Designing an antibody Fv against a bacterial helix-turn-helix protein

The site on this bacterial helix-turn-helix domain-containing protein posed a problem of mixed charge. A glutamate-rich helix lay beside one bearing arginines, so a binder had to accommodate both while covering nonpolar surface.

Target sequence: MSVVKIGMTIEEAAEMSGIGRNTMRALVDWGKLPVLKVGRKTIIRTDTLERFMTVNQGRNLRCRDEVKEVV

Starting Fv: VH: EVQLVESGGGVVQPGRSLRLSCAASGFTVSEHWMHWVRQAPGRGLEWVAVITRLLGRKHYVDSVKGRFTISRDNSKNTLYLQMNSLRAEDTAVYFCASELDHDEFYIDYWGQGTLVTVSS VL: DIQMTQSPSSLSASVGDRVTITCRASQSILSALNWYQQKPGKAPNLLIFAASNLYSGVPSRFSGSGSGTEFTLTISSLQPEDFAAYYCLQNLDLPFTFGQGTRLEIK

The predicted pose of the binder on its target:
Amino acid sequence: MSVVKIGMTIEEAAEMSGIGRNTMRALVDWGKLPVLKVGRKTIIRTDTLERFMTVNQGRNLRCRDEVKEVV
Amino acid sequence: EVQLVESGGGVVQPGRSLRLSCAASGFTVSEHWMHWVRQAPGRGLEWVAVITRLLGRKHYVDSVKGRFTISRDNSKNTLYLQMNSLRAEDTAVYFCASELDHDEFYIDYWGQGTLVTVSS
Amino acid sequence: DIQMTQSPSSLSASVGDRVTITCRASQSILSALNWYQQKPGKAPNLLIFAASNLYSGVPSRFSGSGSGTEFTLTISSLQPEDFAAYYCLQNLDLPFTFGQGTRLEIK
């Protein structure tokens, strides 16, 4: 049984969620999706991403003002 | 030391098939987003296809969907474009291209291209 | 699909001139816009990524600006080697799309 992955890079989160890589980066930059920083590297928790997607069902993720932030 | 070398271009009749190859050196093909981009003679650039590194997802421009298949062979470190049911409008120089940086998203390395001519 | 429209289609300028090329997107692409230079018979070379970031090894006379739907590439003092075609590329959404290109000629 494999260990459940709990942290993802922006590219990993994008590919797993179906959200584009540059959209994912924008969501992070806008403060809508909280992250961990390891030097230059950005890590998104899997549980945070799942919550974000649930809270934002039906919203246009490319429009900053439509996106609800998740803490 | 990064190098991409395309091969397999040529002159073919409409309806025929060709397979393009792109041999890579200086990096591992399966660890990067790999693209095909084409340019018809005297025309602009057109993005054609990508294979993603993590899940190997494939995406295509609409004009080639169902006819072209992007793939890779990791044992040969080579990217392919299988082109079926070729049409005159597929005539172009085909470039193999890569995104080497995993944190910044851009196509930065290109081969010199291989010419495909589709004519009767 | 996101359409990219470049202007002008061609441009003549003298060495030392300031040159500006514009790219417009049919919908917001945030800052997901790259600029490429292509000389005849050659593959494109990346100049600018993410609208305004200079790619490694590119001369500082090149700069990019813009976000959303309107973007510009500026060459602050045109050099003889800058004769080329220039393309913008949006990489926000697949399929990625190029502008139709701008051919830059020196008078």

Numbering is sequential along each chain, without an antibody scheme. Binder residues are marked VH or VL, and all others are the target's. Initially, VH faced the acidic E11 and E15 and the basic R21 and R25, while VL met N22, W30 and R62. All structures and binding effects here were computed and would need confirming by experiment. Each mutant was made from, and compared with, the best design so far, called the template.

1. Changing F to D at VH position 105 reduced predicted binding. The ring had rested against target I10, R21 and R25. Aspartate formed salt bridges with both arginines but gave up packing against I10 and R25, suggesting that covering this patch mattered more than pairing its charges.

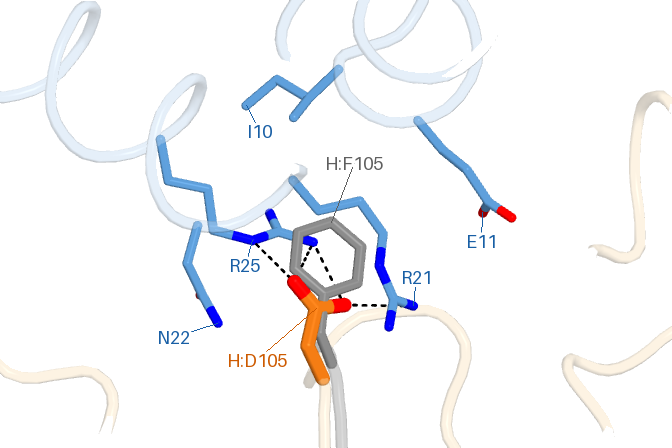
F to D at VH position 105, with the old side chain gray, the new one orange and target I10, E11, R21, N22 and R25 blue. The close-ups each come from a single predicted structure, whose polar contacts are dashed; the text counts only contacts that most of the models share.

2. A to L at VL position 32 caused a large predicted loss. Alanine had sat against target N22, perhaps with no room for leucine. The mutant could not be placed reliably, so crowding remained a guess.

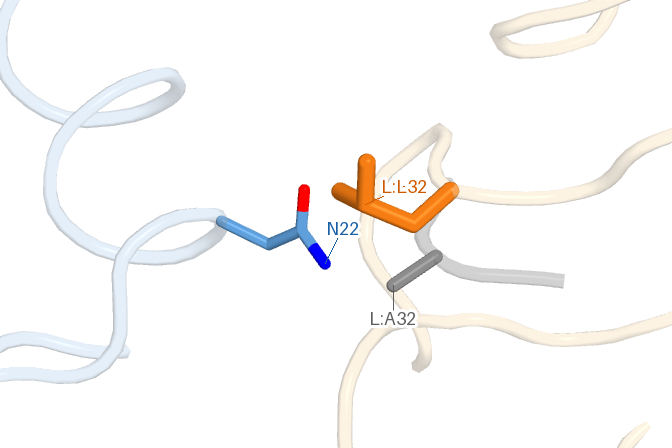
A to L at VL position 32, with target N22.

3. With L to P at VH position 54 and A to D at VL position 32, computed binding went down. Proline lost leucine's contact with target E11. Aspartate still touched N22, but hydrogen bonds from other residues to E11, N22 and R62 disappeared. Either a constrained loop or a partly buried charge could have been responsible.

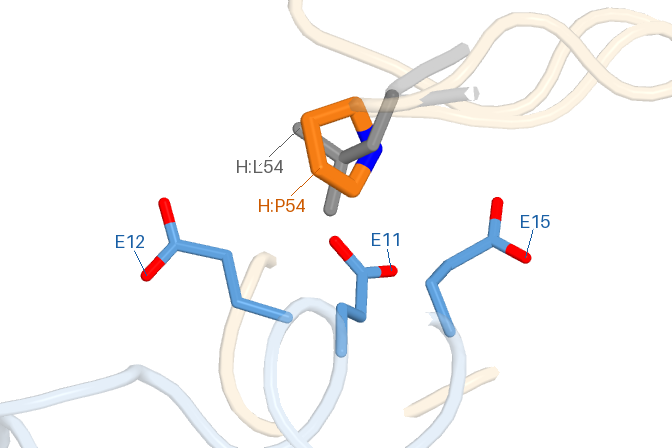
L to P at VH position 54, with target E11, E12 and E15.

4. D to W at VH position 103 left predicted binding unchanged. The backbone hydrogen bond to target R25 survived, and the indole reached R40 and K41. VH F105 lost contact with R25, possibly offsetting that extra surface.

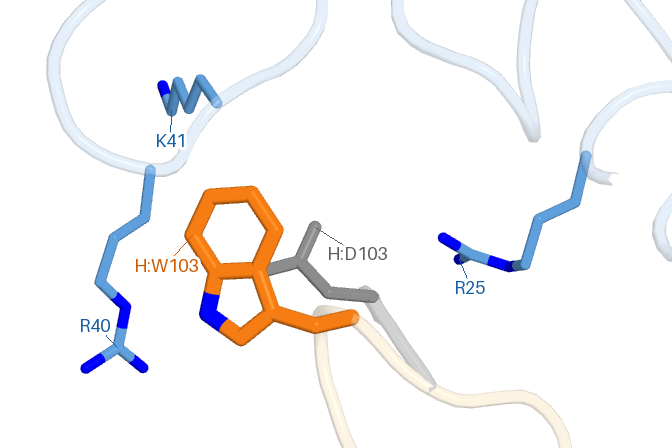
D to W at VH position 103, with target R25, R40 and K41.

5. Predicted affinity decreased with W to D at VH position 33 and E to S at VH position 104. Tryptophan had hydrogen-bonded to target E11 and lain against R21. Aspartate paired with R21 but put a negative charge near E11, a plausible penalty. VH E104 had only grazed R25, though its mutation was not tested separately.

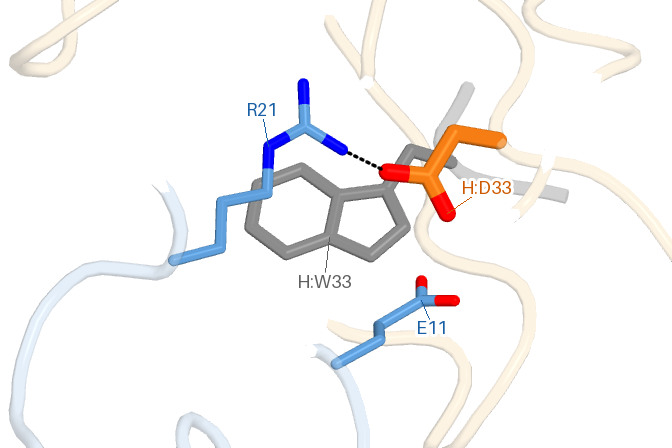
W to D at VH position 33, with target E11 and R21.

6. Combining L to Y at VH position 55 with G to L at VH position 56 kept computed binding level. Tyrosine preserved the packing against target E15 and M16 and the backbone hydrogen bond to E15. The new leucine found no lasting partner on the target.

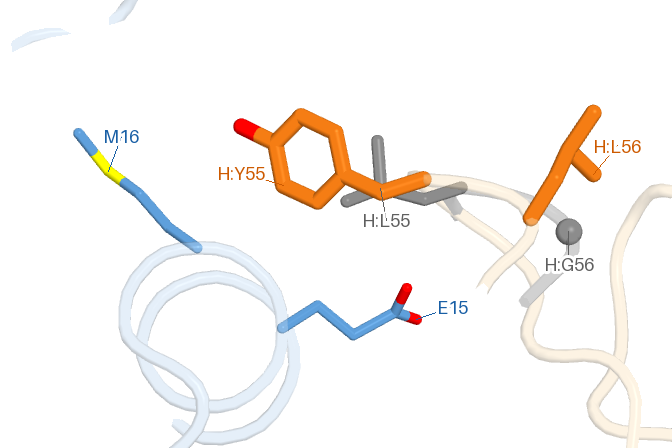
L to Y at VH position 55 and G to L at 56, with target E15 and M16.

7. T to S at VH position 52 and F to W at VH position 105 improved predicted binding, and this mutant became the template. Serine kept threonine's hydrogen bond to target E15. Tryptophan traded I10 for N22 while staying against R21 and R25, and its broad ring probably suited the arginines' flat, charged ends. This pair alone could not apportion the credit.

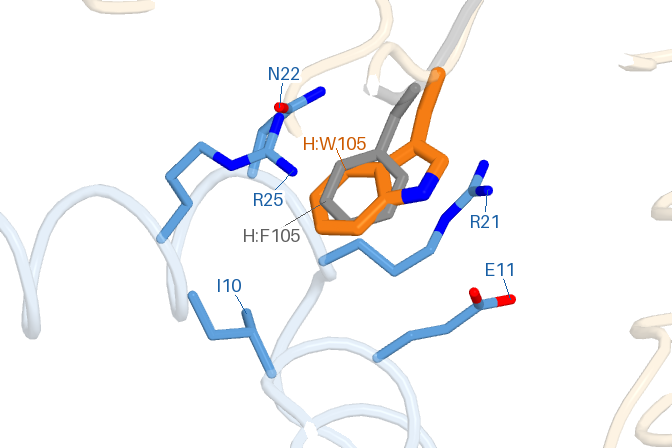
F to W at VH position 105, with target I10, R21, N22 and R25.

8. A predicted loss followed S to N at VH position 52 and R to K at VH position 53. Asparagine still hydrogen-bonded to target E15, and lysine still paired with E11. However, VH L54 and VH L55 lost their backbone hydrogen bonds to E15, suggesting a poorer fit of the loop around that glutamate.

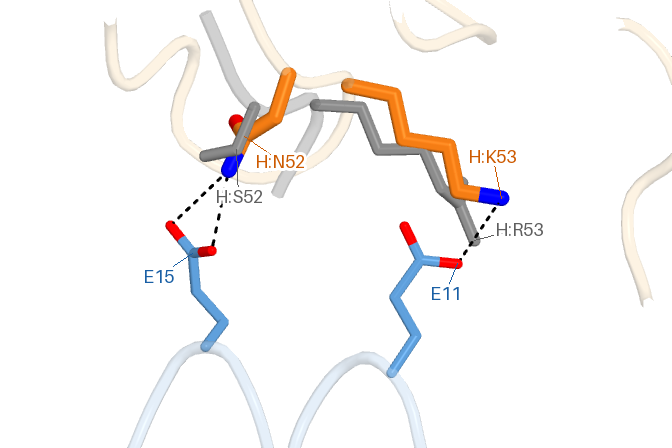
S to N at VH position 52 and R to K at 53, with target E11 and E15.

9. Computed binding went down sharply with L to I at VH position 54 and N to L at VL position 91. Isoleucine retained the contacts with target E11, E12 and E15, and leucine kept the backbone hydrogen bond to N22. The contacts did not explain the loss.

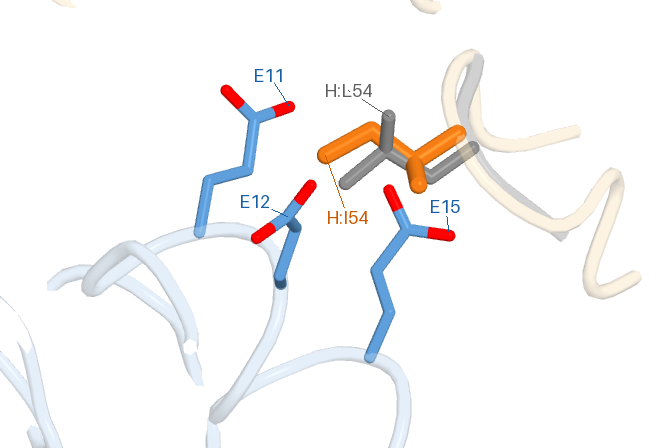
L to I at VH position 54, with target E11, E12 and E15.

10. L to V at VH position 55 greatly reduced predicted binding. Leucine had covered target E15 and M16 while its backbone bonded to E15. Since tyrosine had been tolerated, valine may have been too short or branched too near the backbone, but no dependable model of the complex emerged.

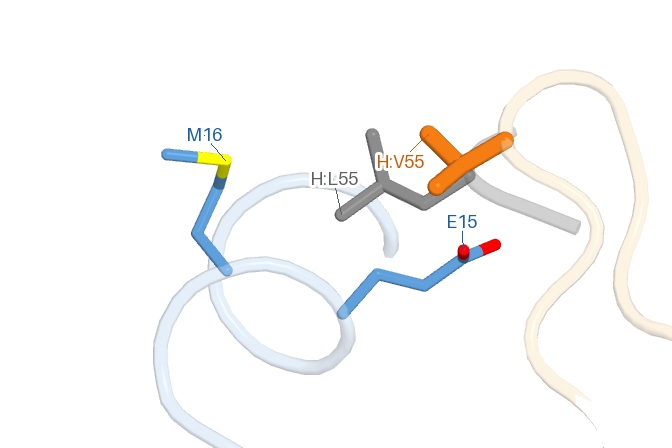
L to V at VH position 55, overlaid on the template's pose, with target E15 and M16.

11. Predicted affinity increased with L to I at VL position 92, and the mutation joined the template. Both isomers touched target N22, T23 and R62. Nearby, VL N91 regained a hydrogen bond to N22 and the VL S28 backbone gained one to R62, although VL D93 lost contacts with T23 and R62. The altered shape may have seated the neighbouring loops better.

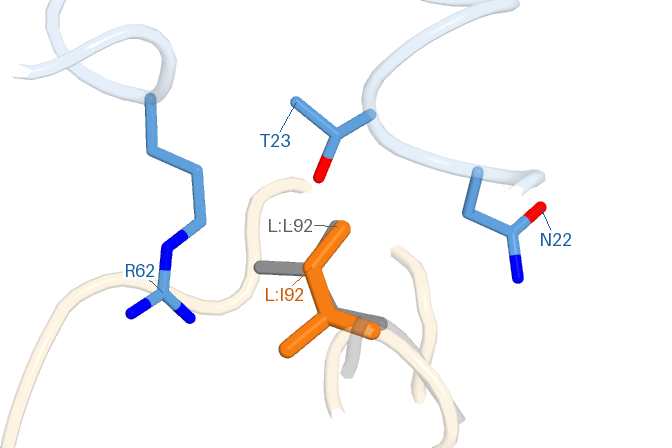
L to I at VL position 92, with target N22, T23 and R62.

12. Reverting W to F at VH position 105 brought a predicted loss. Phenylalanine recovered target I10 but left N22, and packing elsewhere against E15 and M16 was lost. This single mutation supported a contribution from tryptophan itself, plausibly through its larger ring.

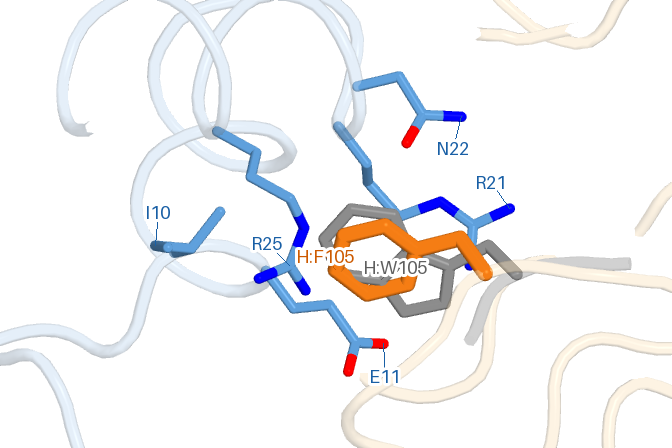
W to F at VH position 105, with target I10, R21, N22 and R25.

13. After H to L at VH position 102, predicted binding was unchanged. Both side chains merely brushed target E11, consistent with a peripheral position.

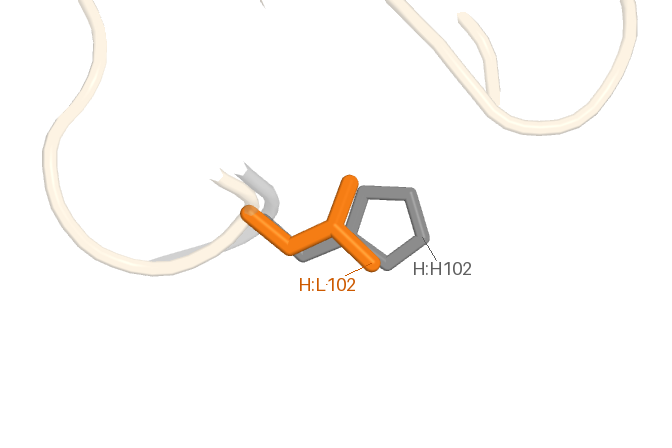
H to L at VH position 102, with no target residue near enough to draw.

14. D to E at VH position 103 made no appreciable difference to computed binding. The hydrogen bond to target R25 came from the backbone, which probably explained why aspartate, glutamate and tryptophan all served.

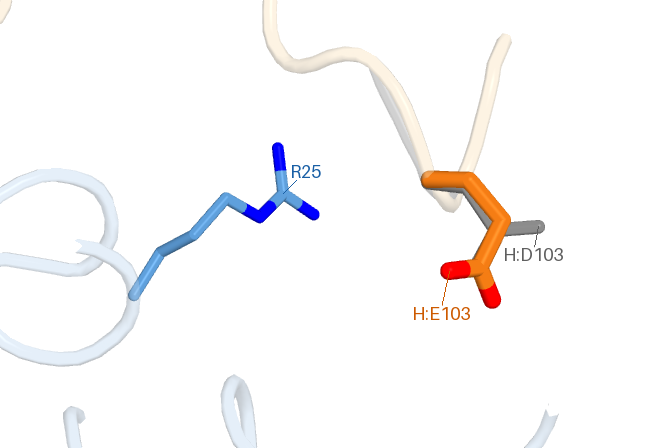
D to E at VH position 103, with target R25.

15. Together, R to A at VH position 53 and L to Y at VL position 30 produced a large predicted loss. Alanine removed the salt bridge to target E11, whereas tyrosine stayed against W30 and added a hydrogen bond to the R62 backbone. The missing charge pair seemed the likelier cause, but it was not isolated.

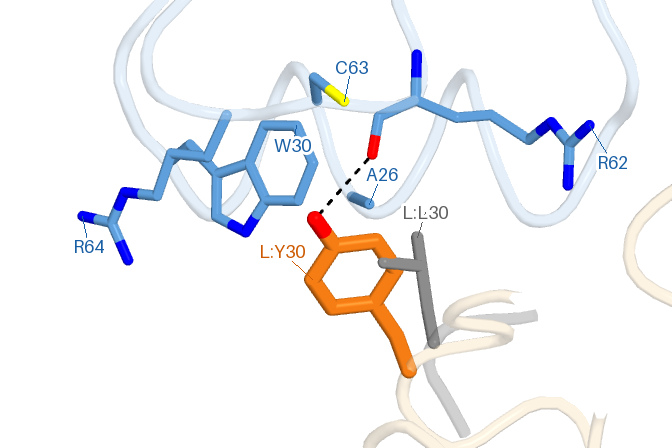
L to Y at VL position 30, with target residues including W30 and R62.

16. Predicted affinity decreased steeply with R to E at VH position 53 and F to L at VL position 96. Arginine had paired with target E11, which glutamate would be expected to repel, while phenylalanine had only skimmed R21. The mutant's placement was too uncertain to confirm that reading.

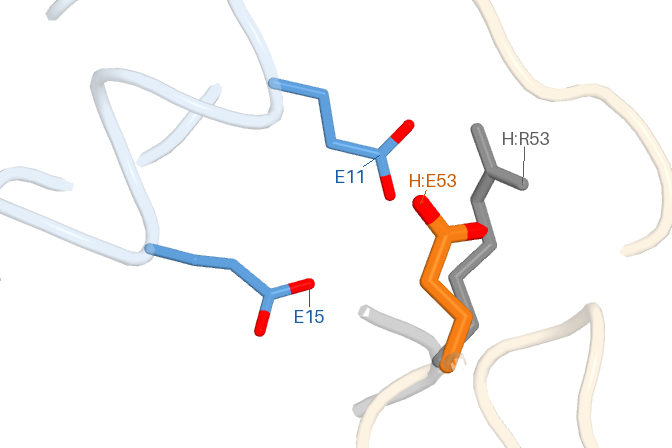
R to E at VH position 53, overlaid on the template's pose, with target E11 and E15.

The best design was mutant 11, carrying VH S52, VH W105 and VL I92. Its predicted binding was greatly improved over the start, and its interface was modelled with moderate confidence.

Final Fv: VH: EVQLVESGGGVVQPGRSLRLSCAASGFTVSEHWMHWVRQAPGRGLEWVAVISRLLGRKHYVDSVKGRFTISRDNSKNTLYLQMNSLRAEDTAVYFCASELDHDEWYIDYWGQGTLVTVSS VL: DIQMTQSPSSLSASVGDRVTITCRASQSILSALNWYQQKPGKAPNLLIFAASNLYSGVPSRFSGSGSGTEFTLTISSLQPEDFAAYYCLQNIDLPFTFGQGTRLEIK

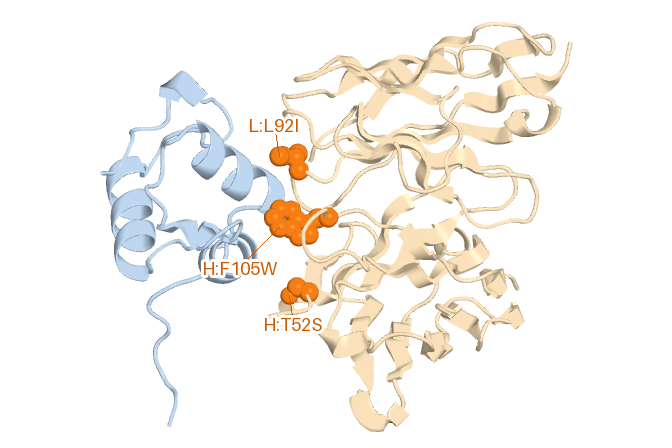
The final complex, with the target pale blue, the binder pale orange and side chains that differ from the start as orange spheres.

Overall, the predictions favored a broad aromatic at VH position 105, against target R21, N22 and R25, and isoleucine at VL position 92, against N22, T23 and R62. Along the acidic helix they favored leucine at VH position 55, with tyrosine apparently tolerated. Paired mutations also pointed toward keeping VH W33, VH R53, VH L54 and a small hydroxyl side chain at VH position 52. VL position 32 did best as alanine, while VH positions 102 and 103 tolerated the changes tried. The predictions argued against valine at VH position 55, bulk at VL position 32, acidic side chains near target E11, and trading aromatic packing for salt bridges.